RimI is a bacterial enzyme that acetylates ribosomal protein S18, and here it is the target of an 88-residue minibinder.

Target sequence: MIIRRAENKDIPRVLELLSQVLEIHAAIRPDIFVSGTTKYTMEDLQEIFADDQRPVYVAVDENDSPIGYAFCQIKKQPFTTTMIPFTSMFIDDLCVDENARGQKIGKSLFEFVSGEARRLGCYELTLNVWEGNDSAEKFYRAMGFKNKETQMEYIL

Starting binder: VSFDLSADEIADYLRKLPPREASAWLRRYLAAYDADEDPSPADSKKLFRLLIKLLRGYNADPNAKKDPDARALYREYINAASERFGVN

A model of the two together, with the target as the first chain:
Amino acid sequence: MIIRRAENKDIPRVLELLSQVLEIHAAIRPDIFVSGTTKYTMEDLQEIFADDQRPVYVAVDENDSPIGYAFCQIKKQPFTTTMIPFTSMFIDDLCVDENARGQKIGKSLFEFVSGEARRLGCYELTLNVWEGNDSAEKFYRAMGFKNKETQMEYIL
Amino acid sequence: VSFDLSADEIADYLRKLPPREASAWLRRYLAAYDADEDPSPADSKKLFRLLIKLLRGYNADPNAKKDPDARALYREYINAASERFGVN
């Protein structure tokens, strides 16, 4: 298993993995996510993969085929008179192939992203965990994450 | 019931059980799945399909949402999917 930046040749497999993630989200929150839709087109992924401010990393098997990904964004804190300037790496989405052994691949992806964030001068890593996802919360706490803020919803 | 049944057959079986019994059965199934160091693509797709069907079934049933044991089982479905397929 090797972890590297995503390339255009990876797009077909990345789209399949994105569909896997969408179907899970749509099954959990059908009031928010629509089954059978797509987050990104092929053209969107071409733009994203070329953008160093939105790095996408892939874990690949012996055939150089993606078995997991991490979609990341480098975010500078907004200009304010009250904040110390810093850069964050936001992990928007992390997925492991349904056909792969997920636990160690996920840790390896995170450790690679963490190393990249340090290399790029980021102050912190951030992410969101959906309510009810205790496994993800436990995983990220074991990696060293702590709560920064809580987003709450009140459905009307 | 046999672990060799289809995802649809397993989902139908679990639907007929009390939530705590469905939880116990699912835990044994997941333990057997996890013990296989090299699961086939078919076995992984079956687990994925099963979990999707179980999640959808809960969300389609307003009475299940009122049952604390069914809510706890639903949370197990979420975490089974997250742990094996890497969803935040």

The site on RimI includes a helix running through Gln20, Ile24 and Ile28, a strand and loop from Ile91 to Arg101, and a loop and helix from Leu127 to Tyr140. All structures and outcomes here come from computation rather than measurement, so real binding may differ. Each candidate is compared with the reference, the best design so far. Changed residues belong to the binder, and the residues they touch belong to the target.

Problem. Arg75 forms salt bridges with Glu131 and Asp134, while loop residue Gly86 grazes Leu94, Cys95 and Val96. What does Arg75→Ile/Gly86→Pro do?

Solution. The candidate is predicted to bind far worse and has no reliable placement. Lost charge pairing or a stiffened loop could be responsible.

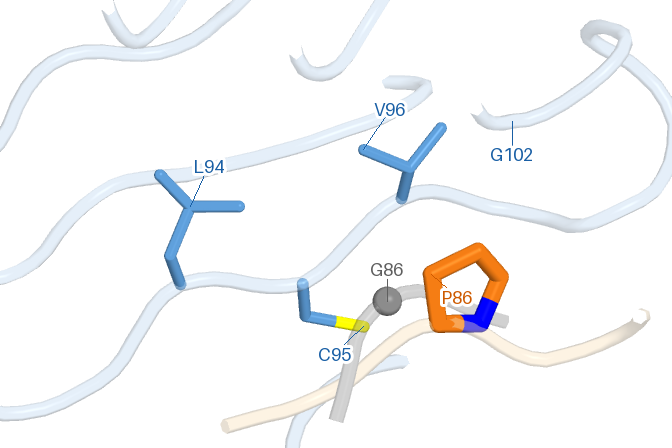
Gly86→Pro near Leu94, Cys95 and Val96, with the old side chain gray, the new one orange and target residues blue. These views use one predicted model apiece and draw its polar contacts as dashes; some don't hold up in repeat predictions, and the text doesn't count them.

Problem. Arg75, on helix 4, also rests against Gly132. What about Arg75→Asn alone?

Solution. Predicted binding is far worse, with an uncertain pose. Short, neutral asparagine cannot form salt bridges, which suggests this acidic patch needs a positive partner.

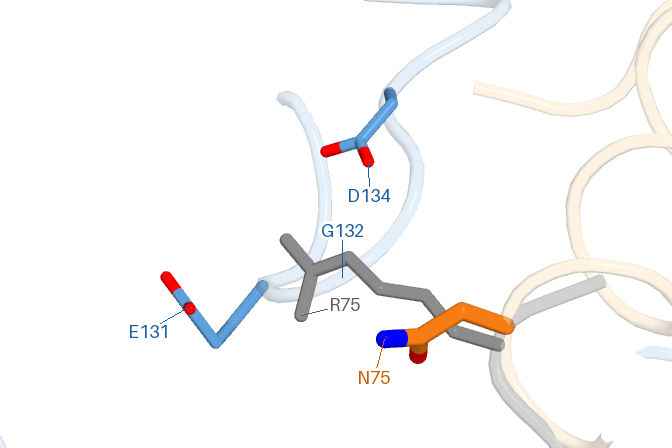
Arg75→Asn near Glu131, Gly132 and Asp134.

Problem. In the terminal loop, Phe85 lies against Gln20 and Glu98, and Asn88 hydrogen-bonds to Tyr140. How does Phe85→Ile/Asn88→Lys fare?

Solution. It is predicted to bind worse, and its position is unresolved. Either the missing ring or the added charge may be at fault.

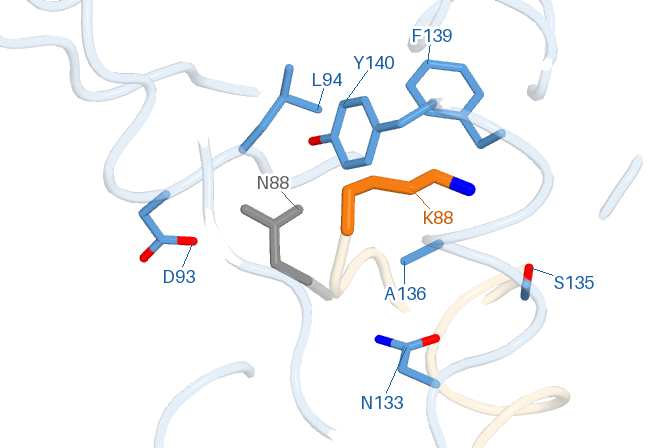
Asn88→Lys near Asp93, Leu94 and Tyr140.

Problem. On helix 3, Ser44 touches Glu98, and Leu55 covers Ala27 and Ile28. What follows from Ser44→Asp/Leu55→Val?

Solution. Binding is predicted to be far worse, with no dependable pose. Aspartate may repel Glu98, and valine may fall short of the hydrophobic patch, but the effects cannot be separated.

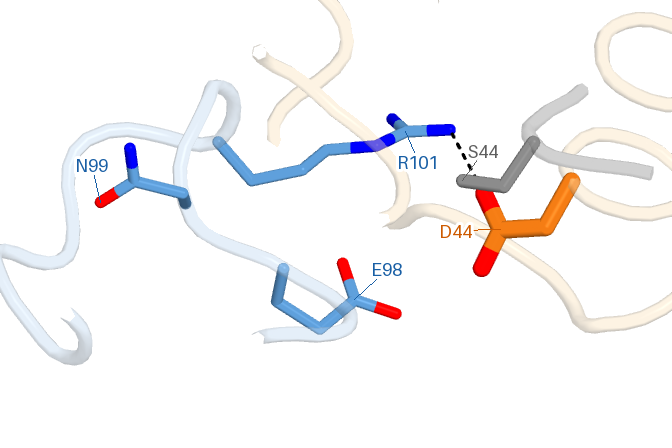
Ser44→Asp near Glu98, Asn99 and Arg101.

Problem. Arg84, at the end of helix 4, only brushes Val96 and Asp97. What is the effect of Arg84→Gly?

Solution. The candidate is predicted to bind worse. Glycine makes faint contact with the same residues, plus Glu98 and Arg101, which explains little. Its flexibility may loosen the end of the helix.

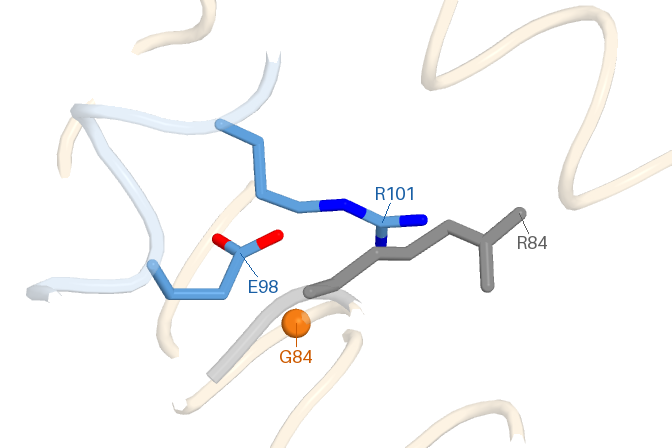
Arg84→Gly near Glu98 and Arg101.

Problem. Val87 sits against Ile24 and His25, and its backbone hydrogen-bonds to Asn133. What happens with Val87→Leu?

Solution. Predicted binding is about the same. Leucine keeps Ile24 and the hydrogen bond while trading His25 for Val21, apparently an even exchange.

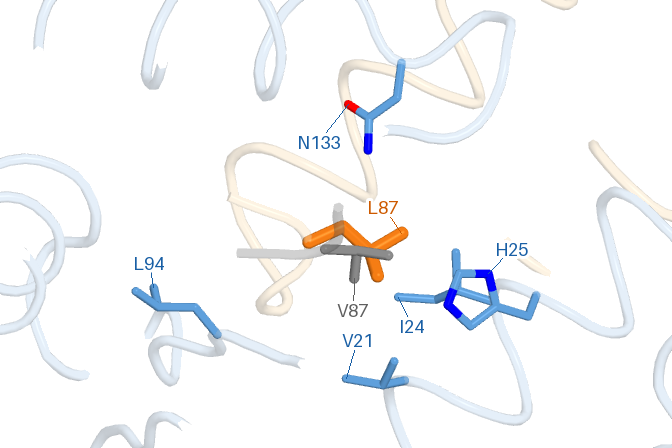
Val87→Leu near Val21, Ile24, His25 and Asn133.

Problem. The ring of Phe85 contacts Gln20 and Glu98. How does Phe85→Met compare?

Solution. Methionine is predicted to bind far worse, leaving the pose in doubt. A flexible chain probably cannot replace a broad, rigid ring here.

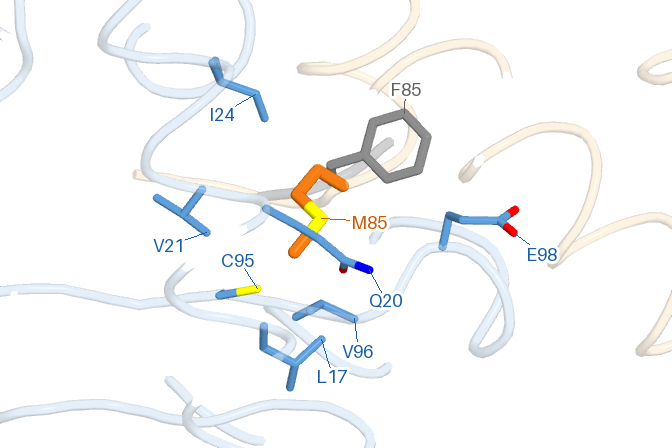
Phe85→Met near Gln20, Ile24, Val96 and Glu98.

Problem. Loop residue Glu37 has no consistent target contact, whereas Leu55 meets Ala27 and Ile28. What does Glu37→Met/Leu55→Val do?

Solution. The pair is predicted to bind worse and cannot be placed reliably. Both candidates with Val55 lose ground, which casts suspicion on the shorter side chain without isolating it.

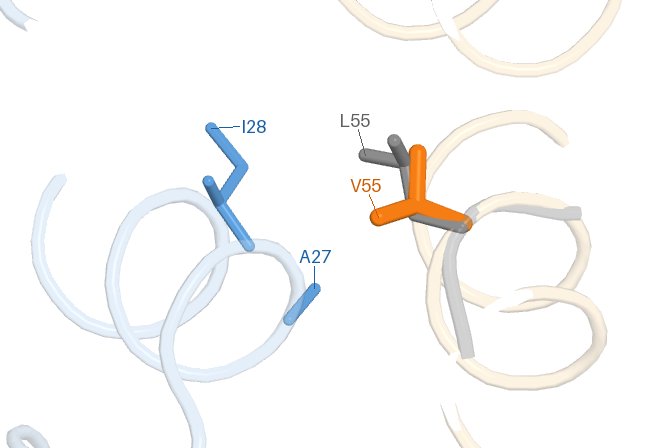
Leu55→Val near Ala27 and Ile28.

Problem. What does Phe85→Leu do at the contact with Gln20 and Glu98?

Solution. Predicted binding is worse, and the pose is unsettled. With isoleucine, methionine and leucine all in weaker candidates, hydrophobicity alone seems insufficient, and aromatic shape probably matters.

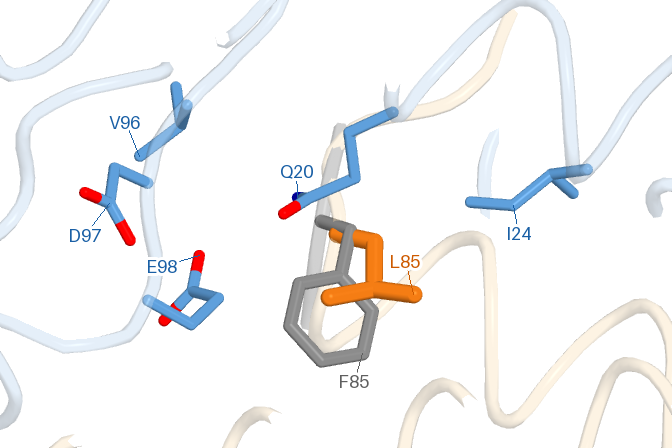
Phe85→Leu near Gln20, Ile24 and Glu98.

Problem. Val87 touches Ile24 and His25 and bonds to Asn133 through its backbone. What comes of Val87→Phe?

Solution. This candidate is predicted to bind better and becomes the reference. The ring contacts Ile24, Ile28 and Asn133, and the backbone bond survives, although the binder's Asn88 loses its packing against Tyr140. Phenylalanine probably fills space that valine and leucine leave open.

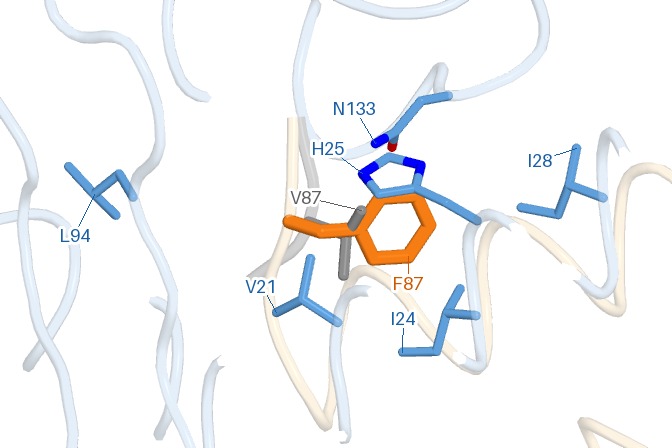
Val87→Phe near Ile24, His25, Ile28 and Asn133.

Problem. Ile52, on helix 3, nestles against Glu23, Ile24 and Ala27. How does Ile52→Asp fare?

Solution. It is predicted to bind far worse, with no trustworthy pose. Aspartate would put a charge against a nonpolar surface, right beside the like-charged Glu23.

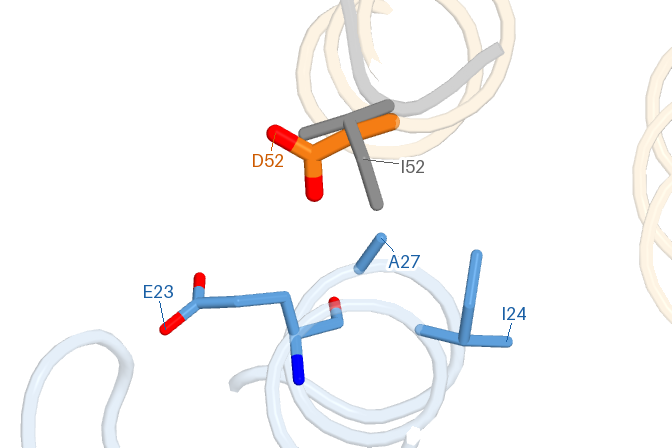
Ile52→Asp near Glu23, Ile24 and Ala27.

Problem. Asn88 now hydrogen-bonds to the backbone of Asn128, and its own backbone pairs with that of Trp130. What does Asn88→Leu do?

Solution. Predicted binding hardly moves. Leucine only skims Ala136, but the binder's Ile78 gains contact with Gly132 and its Glu83 bonds to Ser135, perhaps offsetting the lost bonds. The reference keeps Asn88.

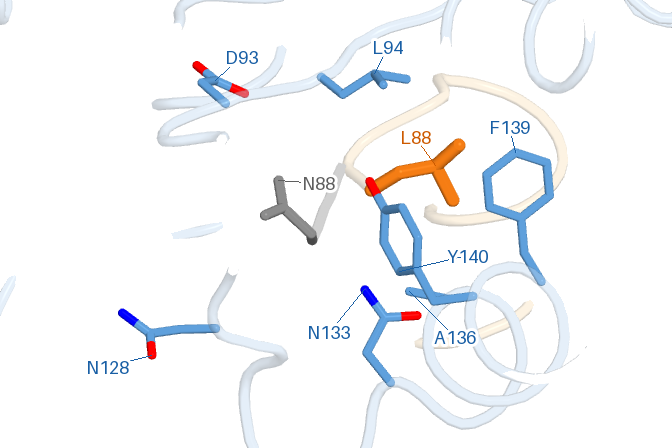
Asn88→Leu near Asn128, Ala136 and Tyr140.

Problem. Asp34, on helix 2, makes no lasting target contact, while Phe87 meets Ile24, Ile28 and Asn133. What follows from Asp34→Asn/Phe87→Val?

Solution. The candidate is predicted to bind far worse. Val87 touches Val21, Ile24 and His25 but misses Ile28, and Asn34 stays clear of the target. Giving up the ring likely accounts for some of the drop, though Asn34 may contribute.

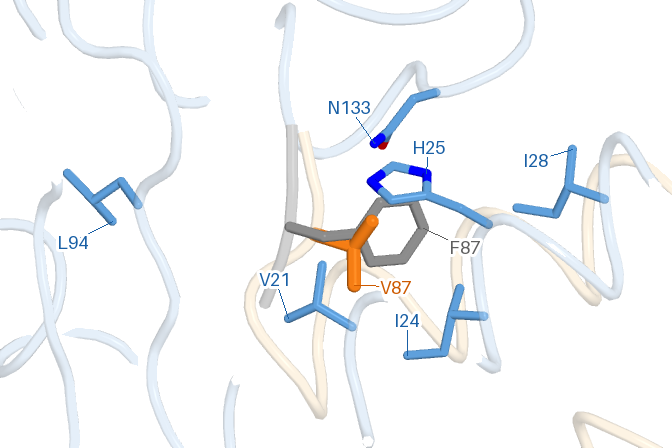
Phe87→Val near Val21, Ile24, His25 and Ile28.

Problem. Asn79, on helix 4, hydrogen-bonds to the backbones of Gly132, Asp134 and Ser135, and Asn88 bonds to Asn128 and Trp130. What about Asn79→Arg/Asn88→Val?

Solution. Binding is predicted to be far worse. Arg79 merely grazes Ser135, and Val88 lies against Phe139. Since position 88 tolerates leucine, the lost Asn79 network is the likelier cause, though neither change is isolated.

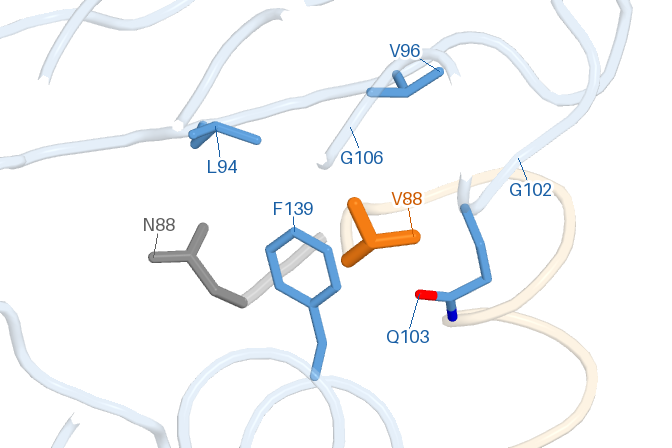
Asn88→Val near Leu94, Val96 and Phe139, with the old binder laid onto the new pose.

Problem. Phe87 spans Ile24, Ile28 and Asn133. How does Phe87→Ile compare?

Solution. Isoleucine is predicted to bind far worse. It keeps the backbone bond to Asn133 but turns to Leu94, Val96, Ala136, Phe139 and Tyr140, and the binder's Asn88 loses its bond to Trp130. These new contacts apparently cannot make up for leaving Ile24 and Ile28.

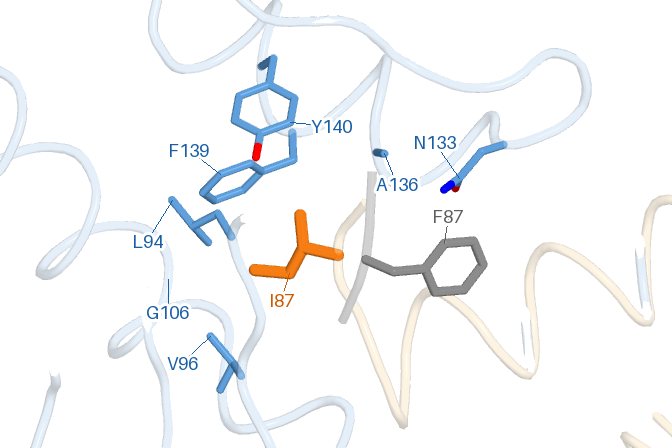
Phe87→Ile near Leu94, Val96, Phe139 and Tyr140.

Problem. In the present reference, Glu37 lightly touches Arg101. What is the effect of Glu37→Ala?

Solution. Predicted binding is essentially unchanged, and the reference stays. Alanine keeps the faint contact, so the charge seems to contribute little.

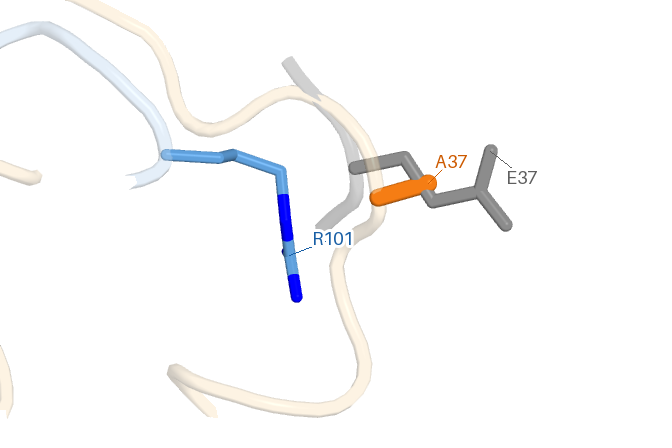
Glu37→Ala near Arg101.

Problem. Arg84 now skims Asp97 and Glu98, and Gly86 brushes Val21, Leu94, Cys95 and Val96. What does Arg84→His/Gly86→Leu do?

Solution. The pair is predicted to bind better and becomes the reference. Leu86 settles against Leu94, Val96 and Phe139 and forms a backbone-to-backbone hydrogen bond with Val96, while His84 forms one with Asn99. Filling a hydrophobic hollow and securing the loop could both help, so neither change gets sole credit.

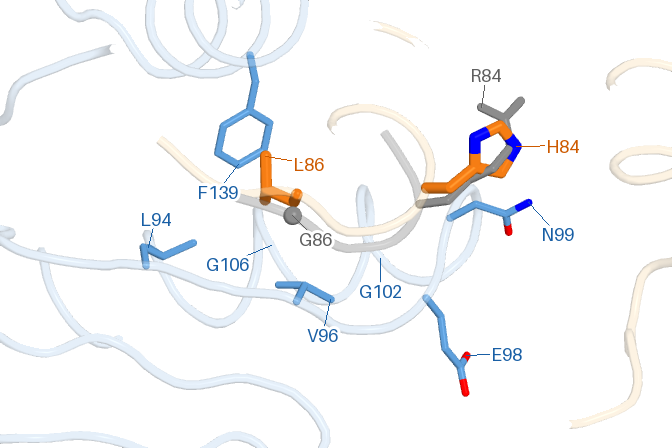
Arg84→His/Gly86→Leu near Leu94, Val96, Asn99 and Phe139.

Problem. Ser44 no longer has a stable target contact, and Tyr74, on helix 4, hydrogen-bonds to the backbone of Ile28. What happens with Ser44→Arg/Tyr74→Arg?

Solution. This candidate is predicted to bind better and is carried forward. Arg44 reaches Glu98 and Arg74 preserves the Ile28 bond, though helix 3 sheds a few contacts with Glu23, Ala27 and Ile28. Added positive charge may suit this acidic site, but no new salt bridge appears, and each change's share is unknown.

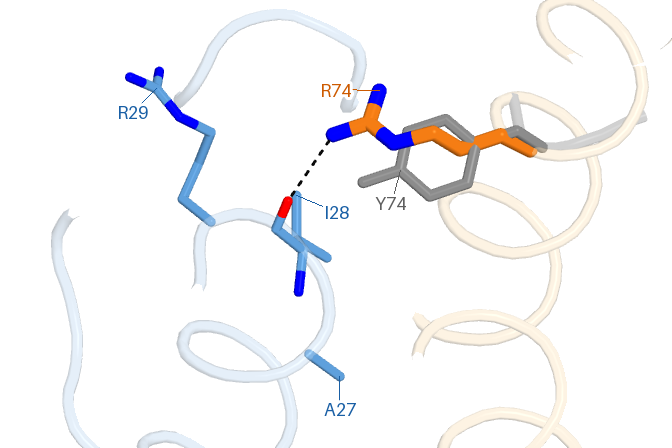
Tyr74→Arg near Ala27, Ile28 and Arg29.

The best design overall carries Ser44→Arg/Tyr74→Arg/Arg84→His/Gly86→Leu/Val87→Phe. It is predicted to bind far better than the starting binder, with a confidently modelled interface.

Final binder: VSFDLSADEIADYLRKLPPREASAWLRRYLAAYDADEDPSPADRKKLFRLLIKLLRGYNADPNAKKDPDARALRREYINAASEHFLFN

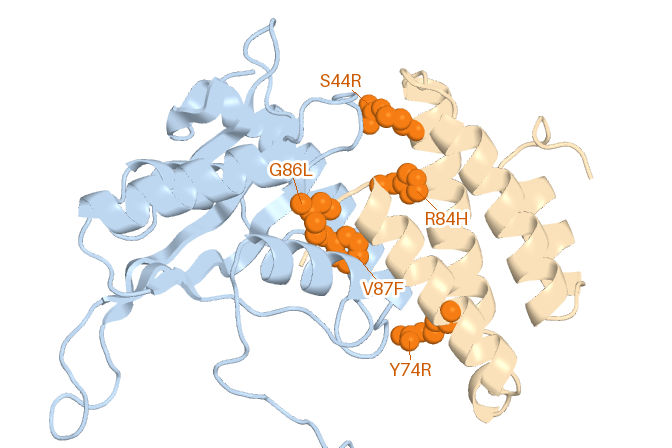
The final complex, with the target pale blue, the binder pale orange and side chains that differ from the start shown as orange spheres.

Against RimI, the predictions favor a hydrophobic face on helix 3, where the binder's Phe48, Ile52 and Leu55 cover the target's Gln20, Ile24 and Ala27. On helix 4 they favor Arg75, paired with the target's Glu131 and Asp134, and probably the compact amide of Asn79, bonded to the neighboring target backbone.

In the binder's terminal loop, they favor phenylalanine at 87, reaching the target's Ile24 and Ile28. Phenylalanine is also preferred at 85, although it has no prominent contact in the final model. Leu86 fits the target's hydrophobic patch at Leu94, Val96 and Phe139, but is supported only together with His84, just as Arg44 and Arg74 are supported only as a pair. Binder positions 37 and 88 allow some variation.

The predictions argue against an acid at 52, loss of the positive charge at 75, glycine at 84, and aliphatic replacements for the rings at 85 and 87. Aspartate at 44, valine at 55, arginine at 79 and proline at 86 also deserve caution, though each appears only alongside another change.